Student: A tyrosine stands on a loop of the target, NADPH-dependent ferric siderophore reductase from Betaproteobacteria, and a 66-residue minibinder gathers around it.

The target: MIPTGFDWHLLIGDDTALPAIARRLEELPAGTRAAAVIEVADPSARIEFTTRAELHLVWCYRNETGYRGEPLLQAVREIYLPEDGEGYVWAAGESATMRAVRYHLCTERGVDKSRIRAASYWKQGAVAVHENLDD

The starting binder: NRRKKFEAVIKEAESFPPLLGRRLQTALNNAKSDEEFIKTLEEELDSLAGWAPDKAGLFEKMKKKV

In silico complex, binder last:
């Protein structure tokens, strides 16, 4: 269930989060501002999204740096966060990357902990795992 | 000089969250023509204006410089 009452939504993830990101974008009401920052292997992995939101879409590619998660984190560290309105952040992907994303947004950019959900969908070097990251 | 104008806009974009400047520099490096770069720049700034409507005036001025 997507939280209601927020003026903007920031969606962050890698290829494992693509289905969840797509579903969330489909559910956002018209007039919502959204940005999505998504890391995939290369441009051939991009997909089209159906949404009524005003979407700003940022694709990151692993084959450009050689380190998984680094392109995603760098883009998140550098993306504009709207200064007006109430925002919500949803993030899912590799465990260490999601911890770094959450740390940056909450500690360095001042995102309130009640307005972010970050989940670990997988962990490098492990068999599939899913957990929500807590304070 | 069109190249100098593109580089100036990219440098200006770096002072508005660094991501925009880096994405426009990548677009310039990859563009096969000046027209391709301009189209990519306009698409990026139009998309960003939806995300950051309070900055749309800045983005319109940037588009006029190229």

How do they meet?

Tutor: Every structure and binding effect here is computed, not measured. That tyrosine, Tyr80, touches binder Phe16, Pro17, Ala52 and Lys55. Binder Trp51, on helix 3, lies against the target's strands, while Leu19 and Arg22 on helix 2 meet a target helix at Glu78.

Student: What do the binder edits R22K, S47H and W51F do to the interaction?

Tutor: They are predicted to loosen it. Lys22 keeps the salt bridge to target Glu78, but His47 lacks serine's hydrogen bond to target His56. The smaller Phe51 loses target His9, Leu10 and a hydrogen bond to Tyr80's backbone. New contacts elsewhere apparently fail to compensate.

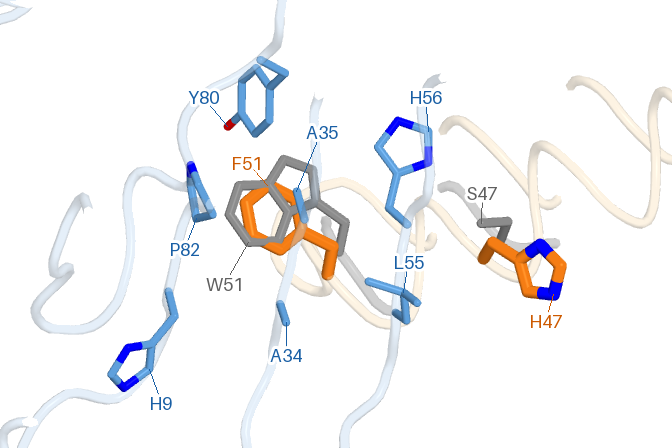
W51F and S47H near target His9, His56 and Tyr80, with old side chains gray, new ones orange and target residues blue. Dashes in these pictures mark polar contacts in a single prediction; the text counts only contacts that most of the models share.

Student: Are F16I, P18I and P53K a gain or a loss?

Tutor: Seemingly a large loss, with no reliable pose predicted. The original residues rest on target Tyr80, Glu78 and Arg33, respectively. Removing two prolines may relax the backbone, and lysine could repel Arg33.

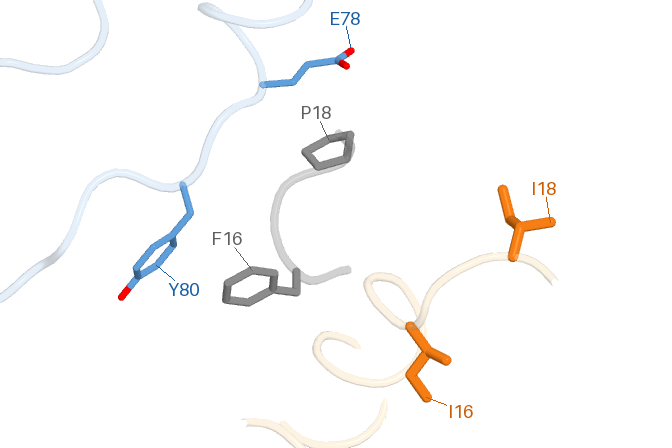
P18I and F16I laid onto the earlier pose, with target Glu78 and Tyr80.

Student: What follows from F16Y, R22Q and E44R?

Tutor: Decline, predicted to be steep, leaving the binder's placement uncertain. Neutral Gln22 cannot form a salt bridge with target Glu78. That is one possible cause, but the edits beside target Tyr80 and His56 could also contribute.

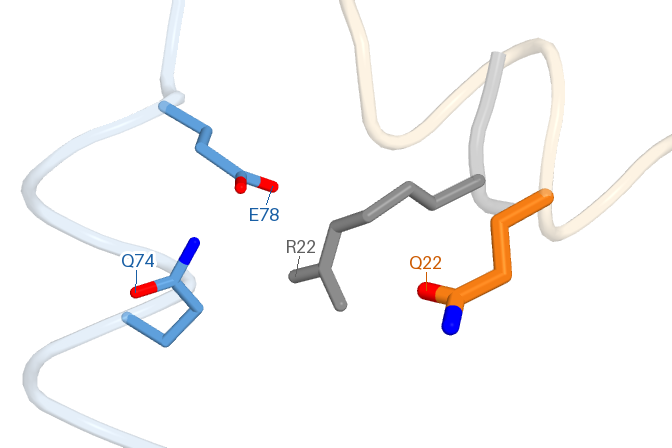
R22Q with target Gln74 and Glu78.

Student: What does S47K do alone?

Tutor: It greatly loosens the modelled interaction, and no convincing pose remains. Serine's short hydroxyl-bearing side chain hydrogen-bonds to target His56. I infer that a long, charged lysine fits poorly so close to that strand.

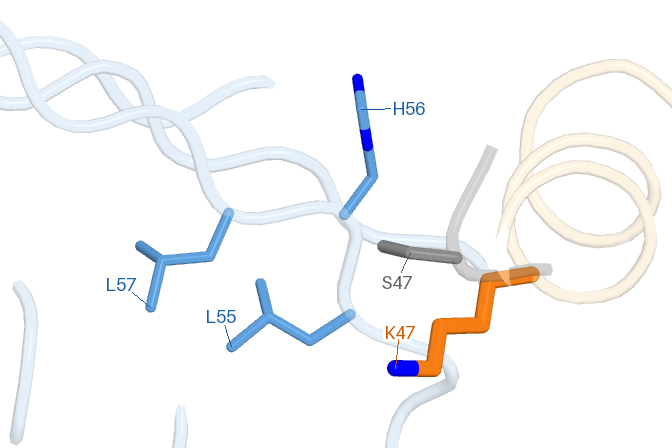
S47K with target Leu55, His56 and Leu57.

Student: Gain or loss for L19F, L48F and A52P?

Tutor: A heavy predicted loss, again without a dependable pose. Binder Leu19 nestles among target Val58, Ala75, Glu78 and Ile79, Leu48 meets His56, and Ala52 meets Tyr80. The rings may crowd those places, or proline may distort the loop.

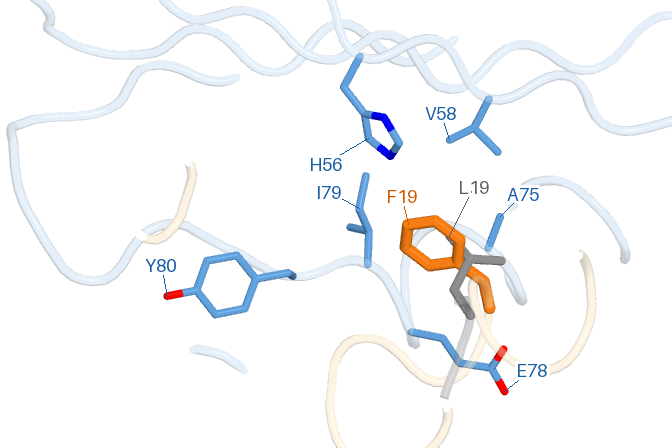
L19F laid onto the earlier pose, with target Val58, Ala75, Glu78 and Ile79.

Student: Your word for K55H?

Tutor: Improvement, as predicted, making this the current lead. Histidine rests on target Tyr80 as lysine does, and its flat ring may suit that aromatic surface better. Binder Asp54 loses its hydrogen bond to Tyr80 but also escapes the like charge of target Glu83.

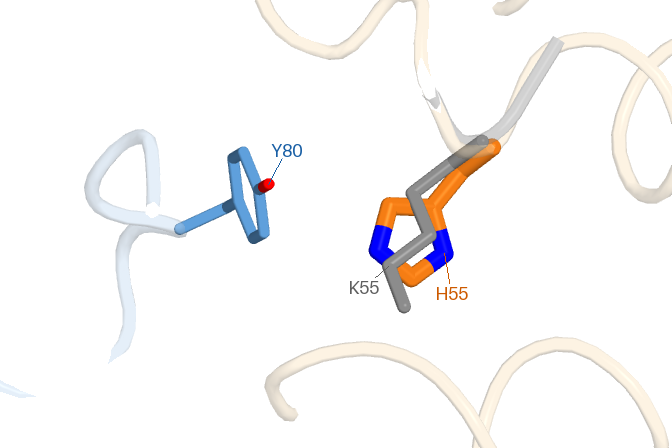
K55H with target Tyr80.

Student: How do E44Q, S47H and W51F affect that lead?

Tutor: They loosen the predicted interaction sharply, leaving no trustworthy pose. Binder Glu44 only grazes the target, while Trp51 covers a broad patch and Ser47 now hydrogen-bonds to both target His56 and Leu55's backbone. Enlarging that serine is again a suspect.

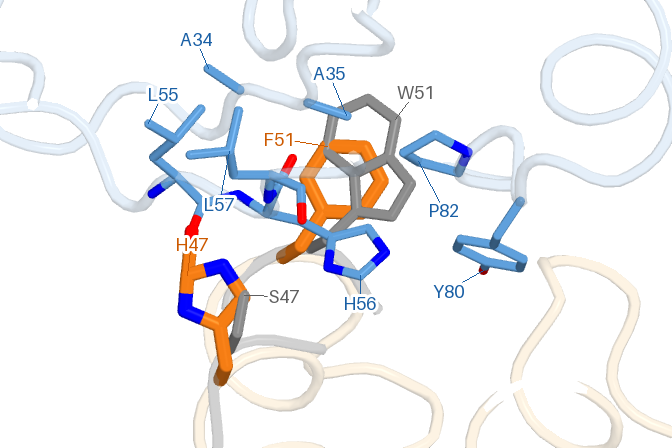
W51F and S47H with target Ala35, Leu55, His56 and Tyr80.

Student: Do F16D, P18M and L19V bring a gain or a loss?

Tutor: A large loss, by prediction. Asp16 and binder Pro17 leave target Tyr80, and Met18 moves there from Glu78. Val19 touches only target Glu78, suggesting that valine is too short for the hydrophobic patch leucine reaches.

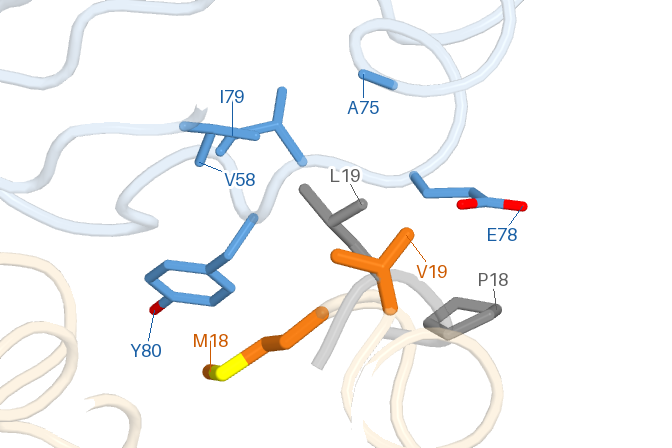
L19V and P18M with target Val58, Ala75, Glu78, Ile79 and Tyr80.

Student: What is the consequence of P17M, R23Q and M62I?

Tutor: None of note is predicted, so the current lead stays. Met17 keeps the contact with target Tyr80, though binder Phe16 loses it. Gln23 only brushes target Val58, where arginine packs, and position 62 has no lasting target contact either way.

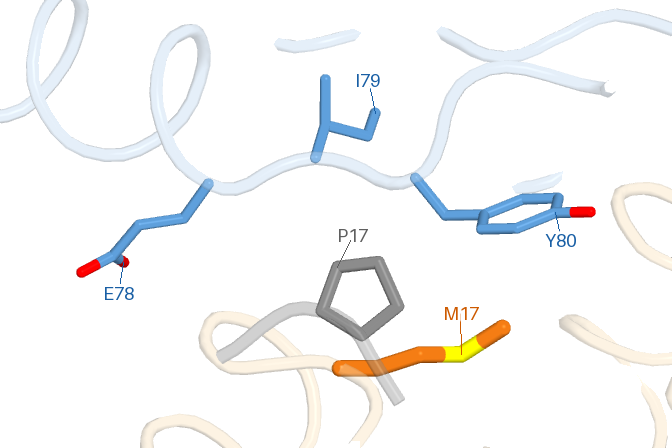
P17M with target Glu78, Ile79 and Tyr80.

Student: What do P18R, E44S and D54N do?

Tutor: They loosen the computed interaction considerably. Arg18 gains a salt bridge to target Glu78, Asn54 removes a like charge near target Asp84, and Ser44 makes no steady contact. However, binder Leu19 loses target Val58, and Trp51 loses its backbone hydrogen bond to Arg33. Better charge pairing may not repay poorer seating.

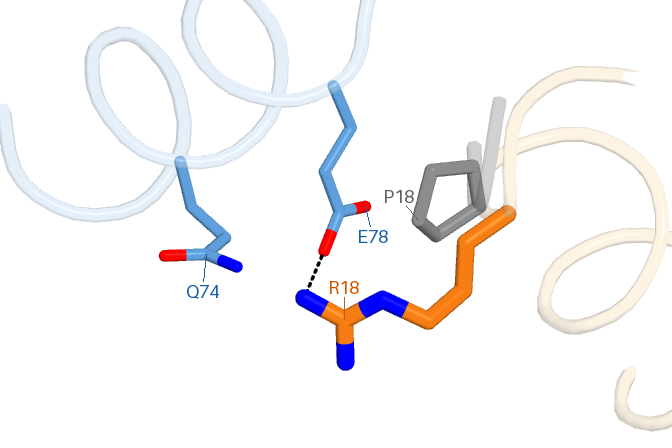
P18R with target Gln74 and Glu78.

Student: Is W51F alone a gain or a loss?

Tutor: Seemingly neither; the prediction is a wash, and the lead keeps tryptophan. Phenylalanine gives up target His9 and the hydrogen bonds to Arg33 and Tyr80, yet covers the rest of the patch. Aromatic packing seems to matter most, which casts suspicion on its earlier companion edits, including S47H.

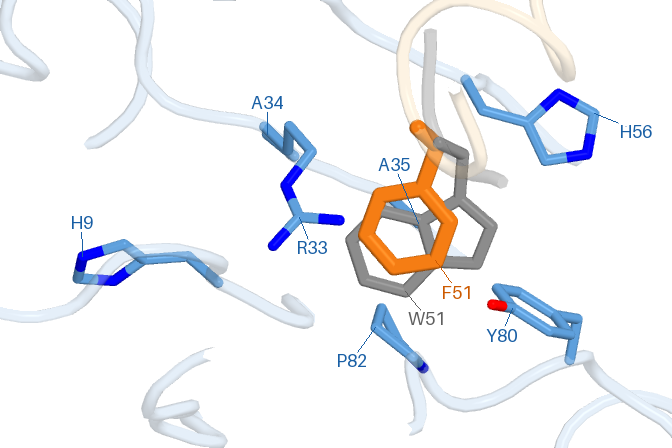
W51F with target His9, Arg33, His56, Tyr80 and Pro82.

Student: A verdict on P17M, N30L and D54E?

Tutor: Improvement, in the predictions, and all three join the current lead. Glu54 forms a salt bridge with target Arg33 and hydrogen bonds to Tyr80 and Glu83's backbone, despite Glu83's like charge. Met17 stays on Tyr80 as binder Phe16 leaves, and Leu30 has no steady contact. Glutamate's longer reach is a plausible explanation, though it is not isolated.

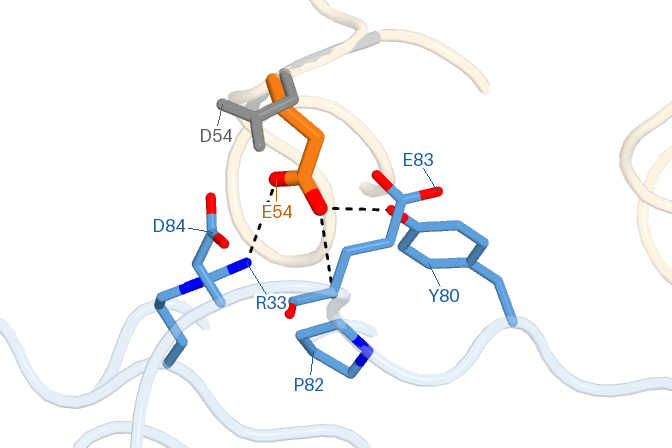
D54E with target Arg33, Tyr80, Glu83 and Asp84.

Student: What happens with L19M, R22Q and A52R?

Tutor: The interaction is predicted to loosen greatly. Met19 loses target Val58 and Ile79, Gln22 loses Gln74 and the Glu78 salt bridge, and Arg52 still touches Tyr80. Binder Met17 and Pro18 lose their contacts too, suggesting that the start of helix 2 is less well anchored.

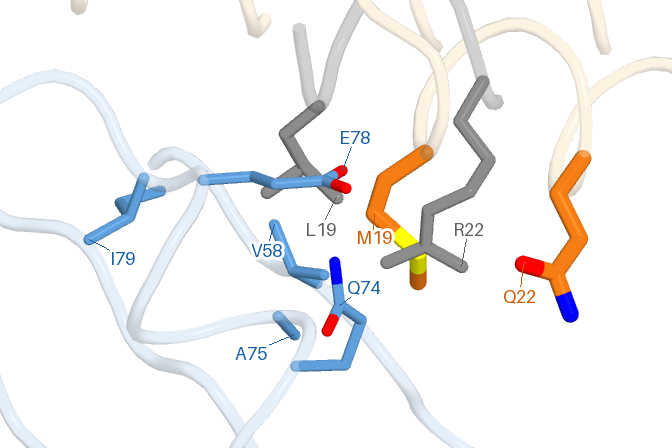
L19M and R22Q with target Val58, Gln74, Glu78 and Ile79.

Student: Gain or loss for L48F by itself?

Tutor: A predicted loss. Phenylalanine still lies against target His56, but binder Trp51 gains Tyr80 while losing His9 and Leu10. The bulkier neighbour may nudge the tryptophan out of its preferred seat.

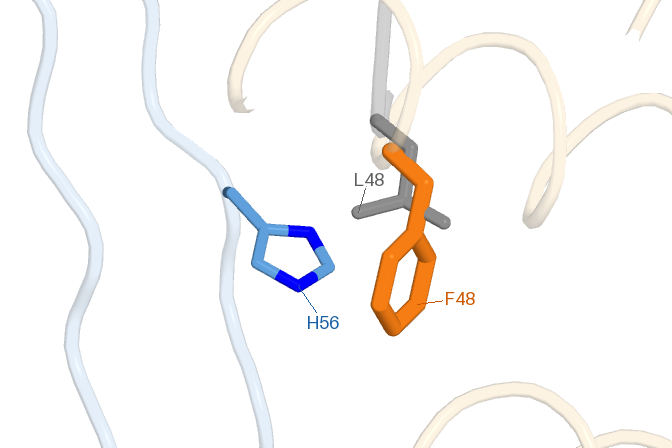
L48F with target His56.

Student: How would you sum up R23L, S47R and E54R?

Tutor: Decline, as modelled. Leu23 keeps target Val58, but Arg47 loses the hydrogen bond to His56. Arg54 gives up the Arg33 salt bridge and the Tyr80 contacts, and hardly reaches the target's acidic Glu83 and Asp84. Either arginine could be responsible.

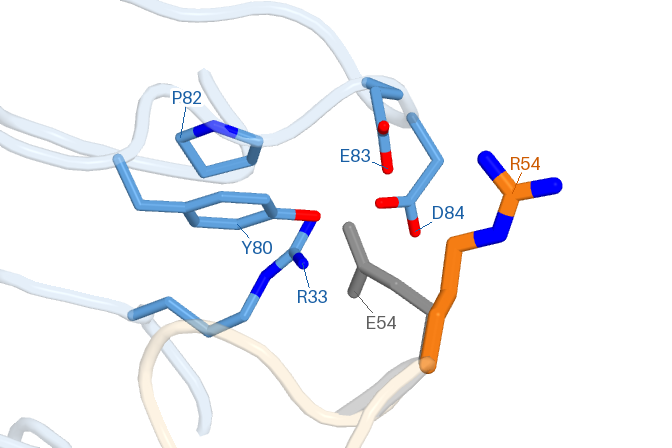
E54R with target Arg33, Tyr80, Glu83 and Asp84.

Student: What do R23Q, T26N and T40A do to the interaction?

Tutor: They tighten it in the prediction, and this variant becomes the current lead. Gln23 keeps target Val58, Asn26 just reaches Tyr61, and Ala40 stays off the interface. Binder Leu30, Ser47 and Trp51 gain packing on target Pro43, His56 and Tyr80, respectively, while some packing on Glu78 and Tyr80 is lost elsewhere. The contacts do not single out a cause.

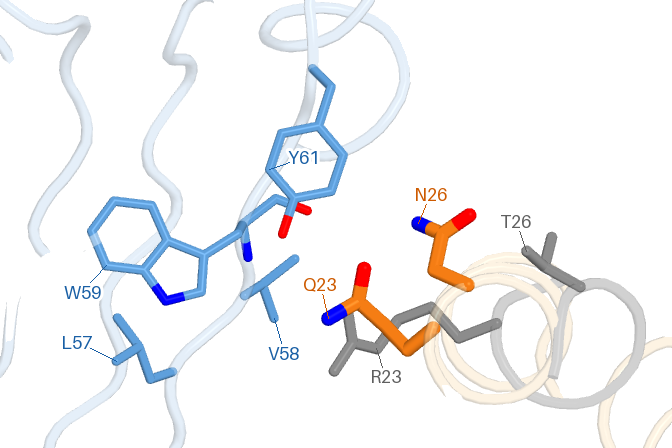
R23Q and T26N with target Val58, Trp59 and Tyr61.

Student: Are R22S, N26A and L30F a gain or a loss?

Tutor: Seemingly a large loss in predicted binding. Ser22 cannot keep the salt bridge to target Glu78, Ala26 leaves Tyr61, and Phe30 loses Pro43. Helix 2 thus gives up several holds together, and their shares cannot be separated.

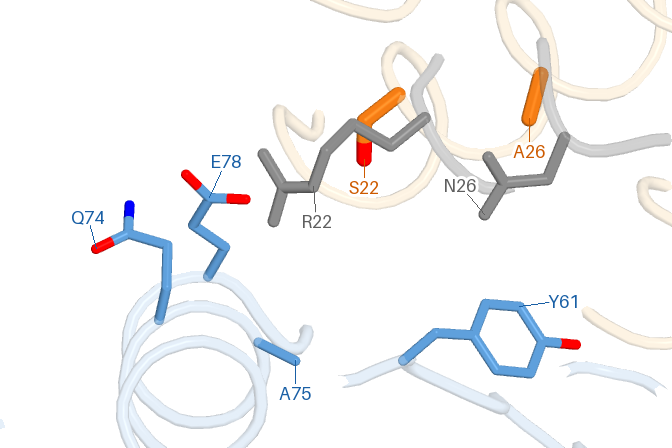
R22S and N26A with target Tyr61, Gln74 and Glu78.

Student: Which design is best overall?

Tutor: The one carrying P17M, R23Q, T26N, N30L, T40A, D54E and K55H. Its modelled interface is confident, and its predicted binding is far better than the start's.

Its sequence: NRRKKFEAVIKEAESFMPLLGRQLQNALNLAKSDEEFIKALEEELDSLAGWAPEHAGLFEKMKKKV

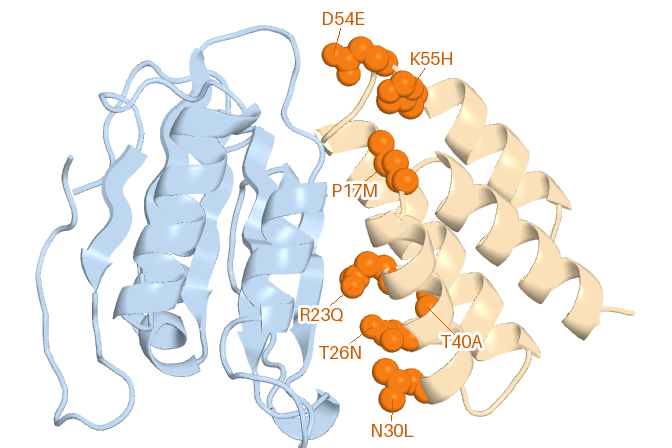
The whole final complex, with the target pale blue, the binder pale orange and side chains that differ from the start as orange spheres.

Student: So what does this target want from a binder?

Tutor: The predictions favor an aromatic residue at binder position 51, tryptophan or phenylalanine, over the patch around target Trp8, Ala35 and His56. Beside it, they favor a small serine at 47, hydrogen-bonding to His56, and leucine at 48. Lysine at 47 and phenylalanine at 48 each hurt on their own.

On helix 2, they favor leucine at 19 against target Val58 and Ile79, and arginine at 22 paired with Glu78. Every variant replacing either fares worse, though always with other edits present.

Around target Tyr80, they favor histidine at 55, the only improvement isolated, and accommodate methionine at 17 and glutamate at 54. That glutamate keeps its hydrogen bond to Tyr80 in the final design, but not its Arg33 salt bridge. The predictions argue against extra bulk beside target His56, and against accepting a new charge pair at the cost of the existing hydrophobic fit.